# Recognition of a XerD-like core-binding domain by a minibinder

The target is the core-binding (CB) domain of the XerD-like tyrosine recombinase from Streptococcus mutans serotype c.

Target sequence: MITFISKFLASKSLTLNSQKSYLYDLQQFAEIIGEEVTPNKLKLYEQSLADLKVSAKKRKISAVNQFLFFLY

Starting minibinder: MSEAKKELAEYLEAKIEEALKEAKGKSGSERQEYIELAHELAKTYIFFVEPNPNPSPAQKTALALYFGEGEDKLVEKASN

Predicted starting complex, target first:
Amino acid sequence: MITFISKFLASKSLTLNSQKSYLYDLQQFAEIIGEEVTPNKLKLYEQSLADLKVSAKKRKISAVNQFLFFLY
Amino acid sequence: MSEAKKELAEYLEAKIEEALKEAKGKSGSERQEYIELAHELAKTYIFFVEPNPNPSPAQKTALALYFGEGEDKLVEKASN
């Protein structure tokens, strides 16, 4: 999981600040998911966002969705 | 569909409805942020939940959100 984050980021044309933002969000995602995305772990990730403001929640979910589409 | 997949689907359906309810009664950028959240949740939902030839109302909502169709109508339909 974590080993694919750098490959994903390299596939995008990103500013340094955008790259840092994606990296932070995706590292948090990978810490919860571990080696394999499962429905139970994805539900746990989504639940971990419950207290965030809508803009932050949207940003993180968008980054995660883009990464998932890159992986699968 | 596995029990875990079903639980994820039900969770995401509830969160999509919550985002649409939050958008209801808002305007401008605040309304748009909640609509965009619902859209992103729908992307996750469609990724993990298999299509059904007879989709439930919640699945129809997620598909409409996924394609960006009728979002304002979906917000106004959301129950408080």

All structures and shifts in binding described here are computational predictions, not laboratory measurements.

## Helix 2 and the target surface from Val54 to Tyr72

The starting design serves as the template, the best design so far, against which a candidate is compared. The first candidate makes the changes Leu37Tyr and Leu41His in binder helix 2, and predicted binding is far weaker. In the template, Leu37 lies against target Val54 and Lys57, and Leu41 against target Ile61. The candidate cannot be placed reliably on the target, so its contacts are unknown. A polar histidine may suit Ile61 poorly, but the two changes are not separated here. Neither is kept.

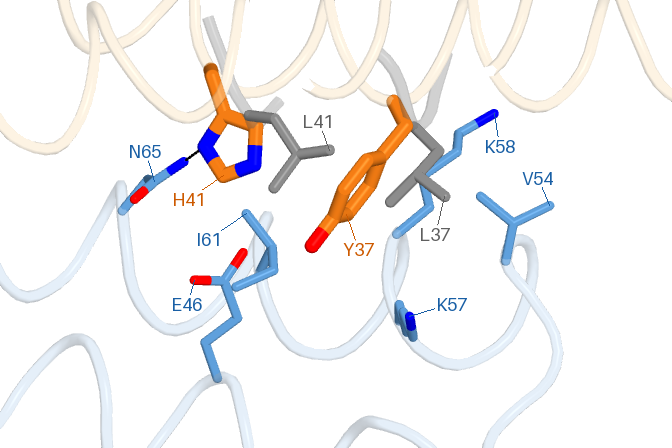
Leu37Tyr and Leu41His near target Val54, Lys57 and Ile61, with old side chains in gray, new ones in orange and target residues in blue. The close-ups each come from a single predicted structure, whose polar contacts are dashed; the text follows the consensus of the predictions, so the two can differ.

Lys43Gln with Phe47Tyr, further along binder helix 2, is expected to reduce affinity slightly. Binder residue 43 only grazes the target in either form. Phe47 rests against target Leu68, Phe69 and Tyr72, whereas tyrosine keeps the aromatic partners and loses Leu68. Its hydroxyl may fit this nonpolar patch less well, although binder Lys15 also comes near the like-charged target Lys57. The template stands.

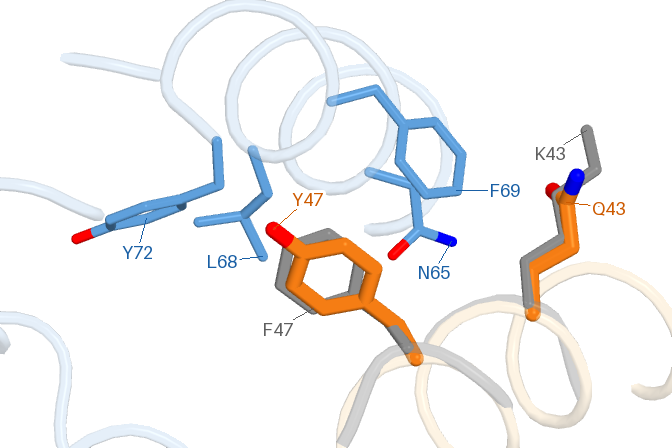
Phe47Tyr and Lys43Gln beside target Asn65, Leu68, Phe69 and Tyr72.

## Helix 1 and the polar contacts

With Tyr11Phe in helix 1 and Glu40Ala in helix 2, predicted affinity decreases. Phe11 still meets target Lys43, Glu46 and Gln47, but lacks tyrosine's hydrogen bond to the Gln47 backbone. Ala40 retains contact with target Ile61 and a backbone hydrogen bond to Asn65, while losing Ser62 and the side-chain bond to Asn65. Either loss could matter, and a new salt bridge from binder Glu7 to target Lys43 apparently does not compensate. Both changes are dropped.

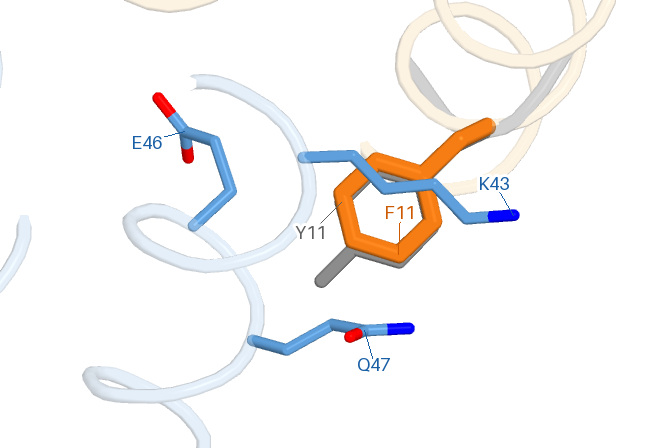
Tyr11Phe with target Lys43, Glu46 and Gln47.

The helix 1 pair Lys5Glu and Glu17Asn is predicted to be slightly advantageous. Binder residue 5 touches target Pro39 before and after, and residue 17 has no lasting contact with the target, so the contacts do not explain the gain. This candidate becomes the template.

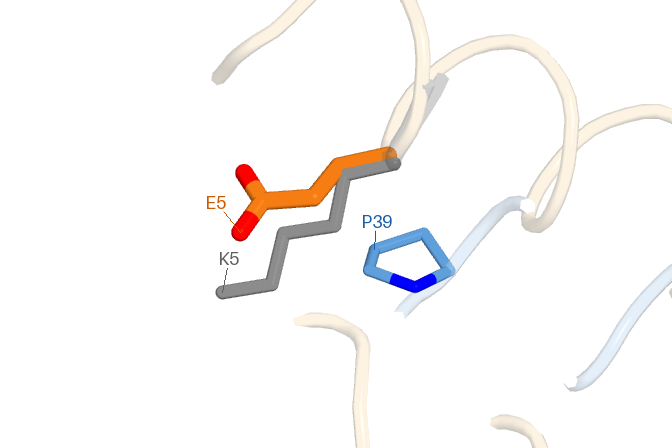
Lys5Glu next to target Pro39.

Combining the reversal Glu5Lys with the loop change Asn52Ser leaves predicted affinity about the same. Lysine meets target Pro39 as glutamate does, and binder residue 52 stays out of steady contact. This suggests that the charge at position 5 matters little. The template keeps Glu5 and Asn52.

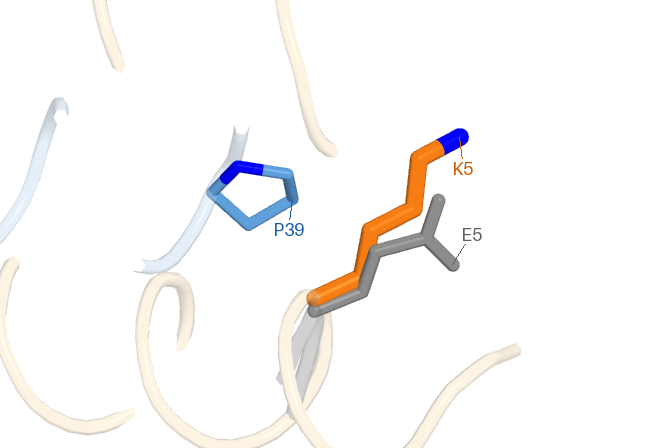
Glu5Lys next to target Pro39.

Tyr11His, together with His39Arg in binder helix 2, is expected to enhance affinity slightly. The smaller ring still lies against target Lys43, Glu46 and Gln47, but its hydrogen bond goes to Glu46 instead of the Gln47 backbone. An imidazole NH is a natural partner for a carboxylate. Binder Lys15 also gains contact with Glu46, and binder Glu33 with target Ser55. Since Arg39 has no steady partner on the target, His11 is the likelier contributor, though it is not tested alone. Both changes enter the template.

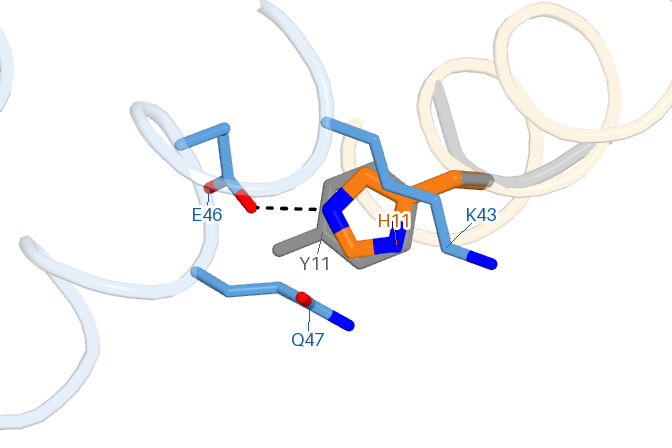
Tyr11His with target Lys43, Glu46 and Gln47.

Predicted binding is weaker for the candidate carrying Glu5Lys and His11Phe. Residue 5 stays on target Pro39, while Phe11 keeps histidine's neighbours but cannot hydrogen-bond to target Glu46. Nearby, binder Leu12 replaces Lys15 against Glu46, and binder Leu8 loses target Leu42. The cost may come from the missing bond, the altered seating of helix 1, or both. The template is retained.

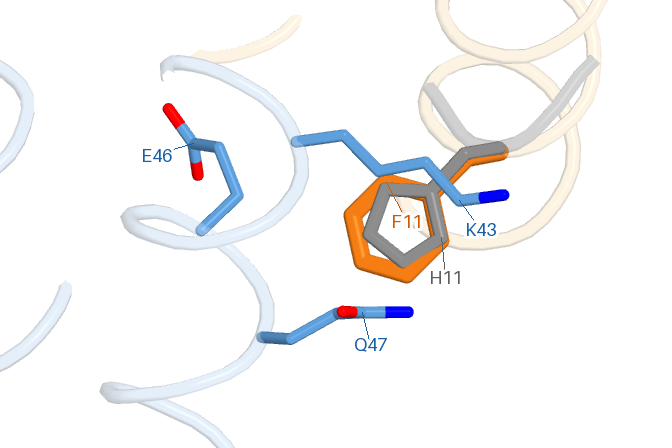
His11Phe with target Lys43, Glu46 and Gln47.

## The nonpolar patch around target Leu42

Leu8Val with His11Glu is predicted to be severely damaging. Leu8 spans target Pro39, Leu42 and Lys43, but the shorter valine reaches only Pro39. Glu11 holds no steady contact, plausibly because target Glu46 repels it. Binder Glu5, Lys15 and Glu33 lose contacts too, suggesting a wider loosening that cannot be assigned to one change. Both are discarded.

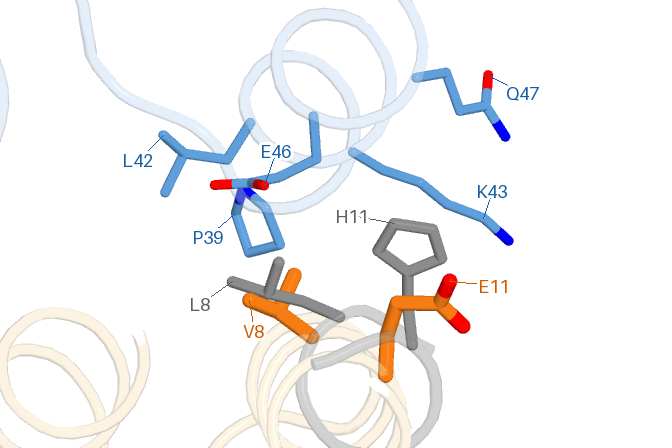
Leu8Val and His11Glu with target Pro39, Leu42, Lys43, Glu46 and Gln47.

When helix 2 receives Glu33Ser and Phe48Glu, predicted affinity decreases sharply. In the template, Glu33 touches target Val54 and Ser55, and Phe48 sits among target Val37, Leu42 and Leu68. No dependable bound arrangement emerges for the candidate. Burying a carboxylate among those nonpolar side chains would be costly, which makes Phe48Glu the stronger suspect without clearing Glu33Ser. The template is unchanged.

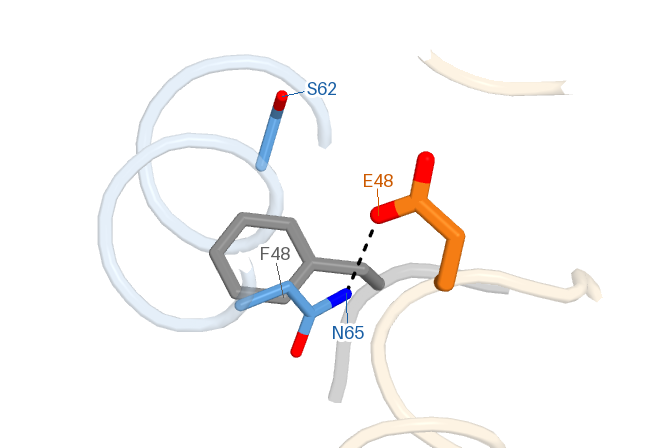
Phe48Glu with target Ser62 and Asn65, the old binder superimposed on the new pose.

## Contacts near target Val54, Pro39 and Glu46

The adjacent helix 2 changes Tyr34Ile and Ile35Leu are predicted to be tolerated, with essentially no shift in binding. Isoleucine touches target Val54 as tyrosine does, and binder residue 35 has no regular contact in either form. Val54 appears to accept an aliphatic partner as readily as an aromatic one. The changes are not carried forward.

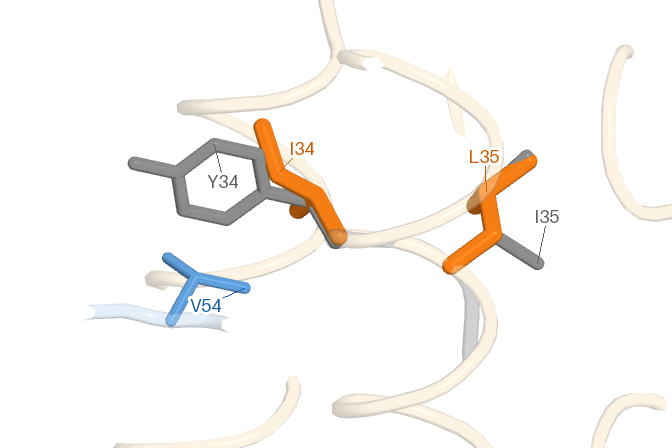
Tyr34Ile and Ile35Leu with target Val54.

Glu5Phe and Lys15Asn in helix 1 leave predicted binding much as it is. Phenylalanine lies on target Pro39 without finding further partners, and the shorter Asn15 only brushes target Glu46 and Lys57, where Lys15 rests against Glu46. Unless opposing effects cancel, neither position seems demanding. The template remains in place.

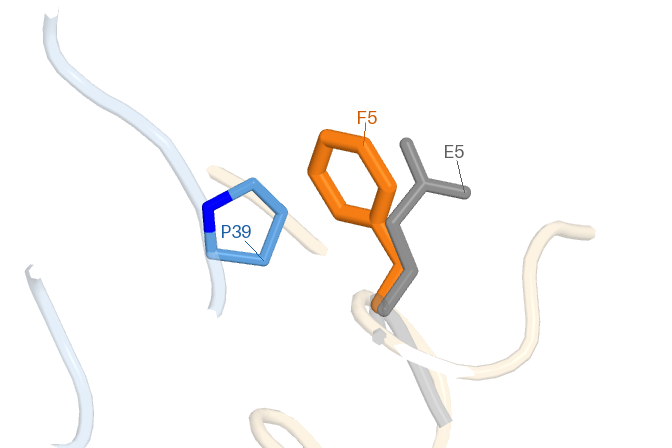
Glu5Phe next to target Pro39.

A candidate with Ala4Met and His11Gln is expected to reduce affinity. Met4 extends from target Pro39 to Asn40. Gln11 hydrogen-bonds to target Glu46, Gln47 and the Lys43 backbone, and binder Glu7 gains a salt bridge to that lysine. Glutamine, however, lacks the ring's packing against Glu46 and Gln47. Exposed hydrogen bonds compete with water and may not repay the ordering of a flexible side chain, though the bulkier Met4 could also be responsible. Neither change is kept.

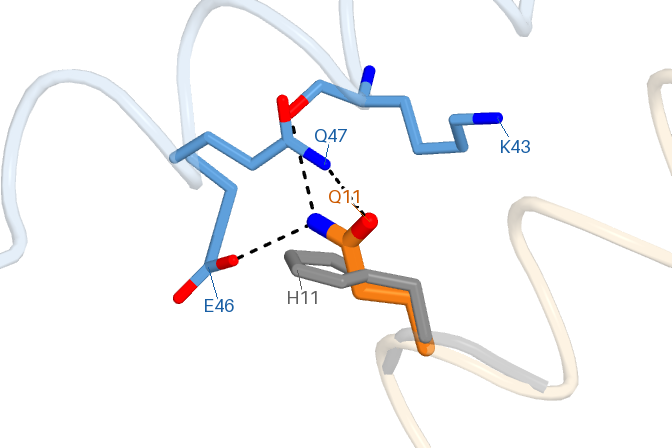
His11Gln with target Lys43, Glu46 and Gln47.

Pairing His11Phe with Glu36Asp in helix 2 leaves predicted affinity roughly level. Asp36, though shorter, preserves the packing and salt bridge with target Lys58. Phe11 again loses the hydrogen bond to target Glu46, so that bond appears dispensable in some settings. Unlike in the earlier His11Phe candidate, binder Leu8 keeps target Leu42, which may explain the difference; Asp36 might also offset a loss. The template keeps His11 and Glu36.

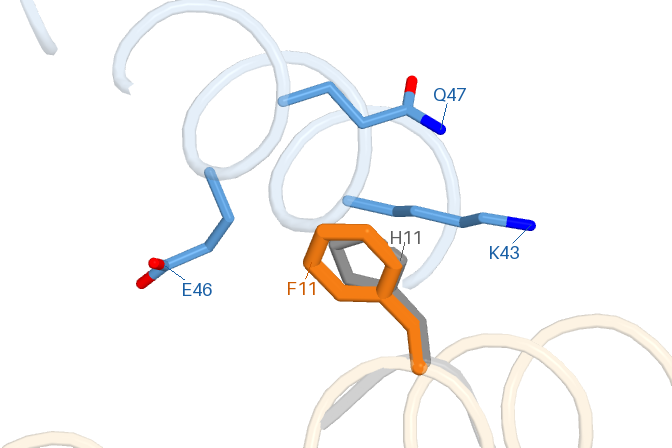
His11Phe beside target Lys43, Glu46 and Gln47.

Tyr34Leu with Leu37Tyr is predicted to be tolerated, bringing no clear gain or loss. Leu34 maintains contact with target Val54. Tyr37 covers target Val54, Lys57 and Lys58 as the template's leucine does, and adds a hydrogen bond to target Glu46. Meanwhile binder Lys15 loses Glu46 and binder Glu33 loses Val54. Because tyrosine can fit here, the first candidate's large predicted loss probably stems from Leu41His or from that particular combination. The template stands.

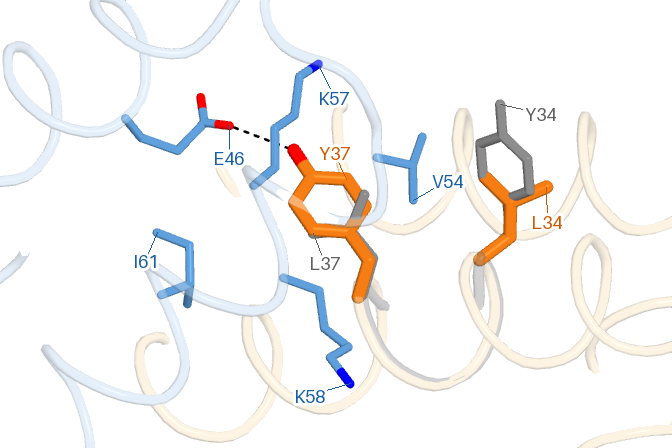
Leu37Tyr and Tyr34Leu with target Glu46, Val54, Lys57, Lys58 and Ile61.

## The periphery of the interface

With Pro51Ile in the loop after helix 2 and Lys77Gln in helix 4, predicted affinity increases. Neither position contacts the target steadily before or after, and the only difference at the interface is that binder Glu5 leaves target Pro39. The contacts do not account for the gain, although replacing a proline or removing a charge could act through the binder's own conformation. Both changes are carried forward.

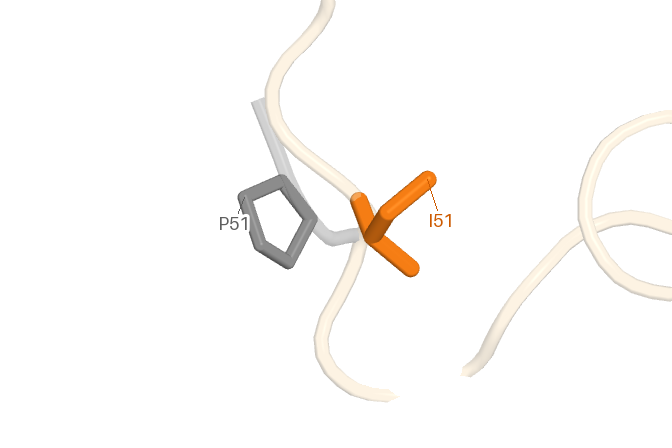
Pro51Ile in the binder loop, with no target residue near enough to be drawn.

## The interface as a whole

This last candidate is the best design overall, and its predicted binding is far stronger than that of the starting design. It carries Lys5Glu, Tyr11His, Glu17Asn, His39Arg, Pro51Ile and Lys77Gln, and its interface is modelled with confidence.

Final minibinder: MSEAEKELAEHLEAKINEALKEAKGKSGSERQEYIELARELAKTYIFFVEINPNPSPAQKTALALYFGEGEDKLVEQASN

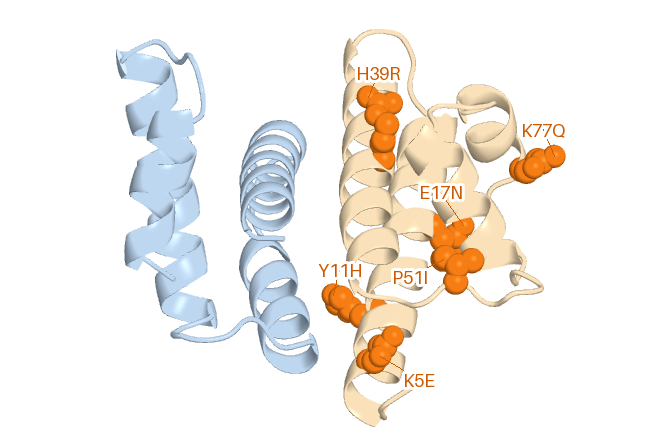
The final complex, with the target in pale blue, the binder in pale orange and side chains that differ from the start as orange spheres.

The predictions favor a binder that presents nonpolar side chains from helices 1 and 2. Binder Leu8 covers target Pro39, Leu42 and Lys43, and Leu41 meets target Ile61. Phe47 lies on target Leu68, Phe69 and Tyr72, and Phe48 on target Val37, Leu42 and Leu68.

Around these, the favored design has hydrogen bonds from binder Glu40 and Thr44 to target Asn65, and an acid at position 36, where either length appears to serve, facing target Lys58. Position 11 seems best filled by a ring against target Lys43, Glu46 and Gln47, with histidine also supplying a hydrogen bond. Position 34 accepts tyrosine, isoleucine or leucine, position 37 accepts leucine or, with Leu41 retained, tyrosine, and position 5 appears permissive.

The predictions disfavor shortening binder residue 8 or 40, placing an acid at 11 or 48, putting histidine at 41, combining Met4 with Gln11 and, mildly, adding a hydroxyl at 47. Each caution rests on paired changes. Extra hydrogen bonds do not ensure stronger predicted binding, and positions outside the contact surface are worth varying while the nonpolar contacts stay intact.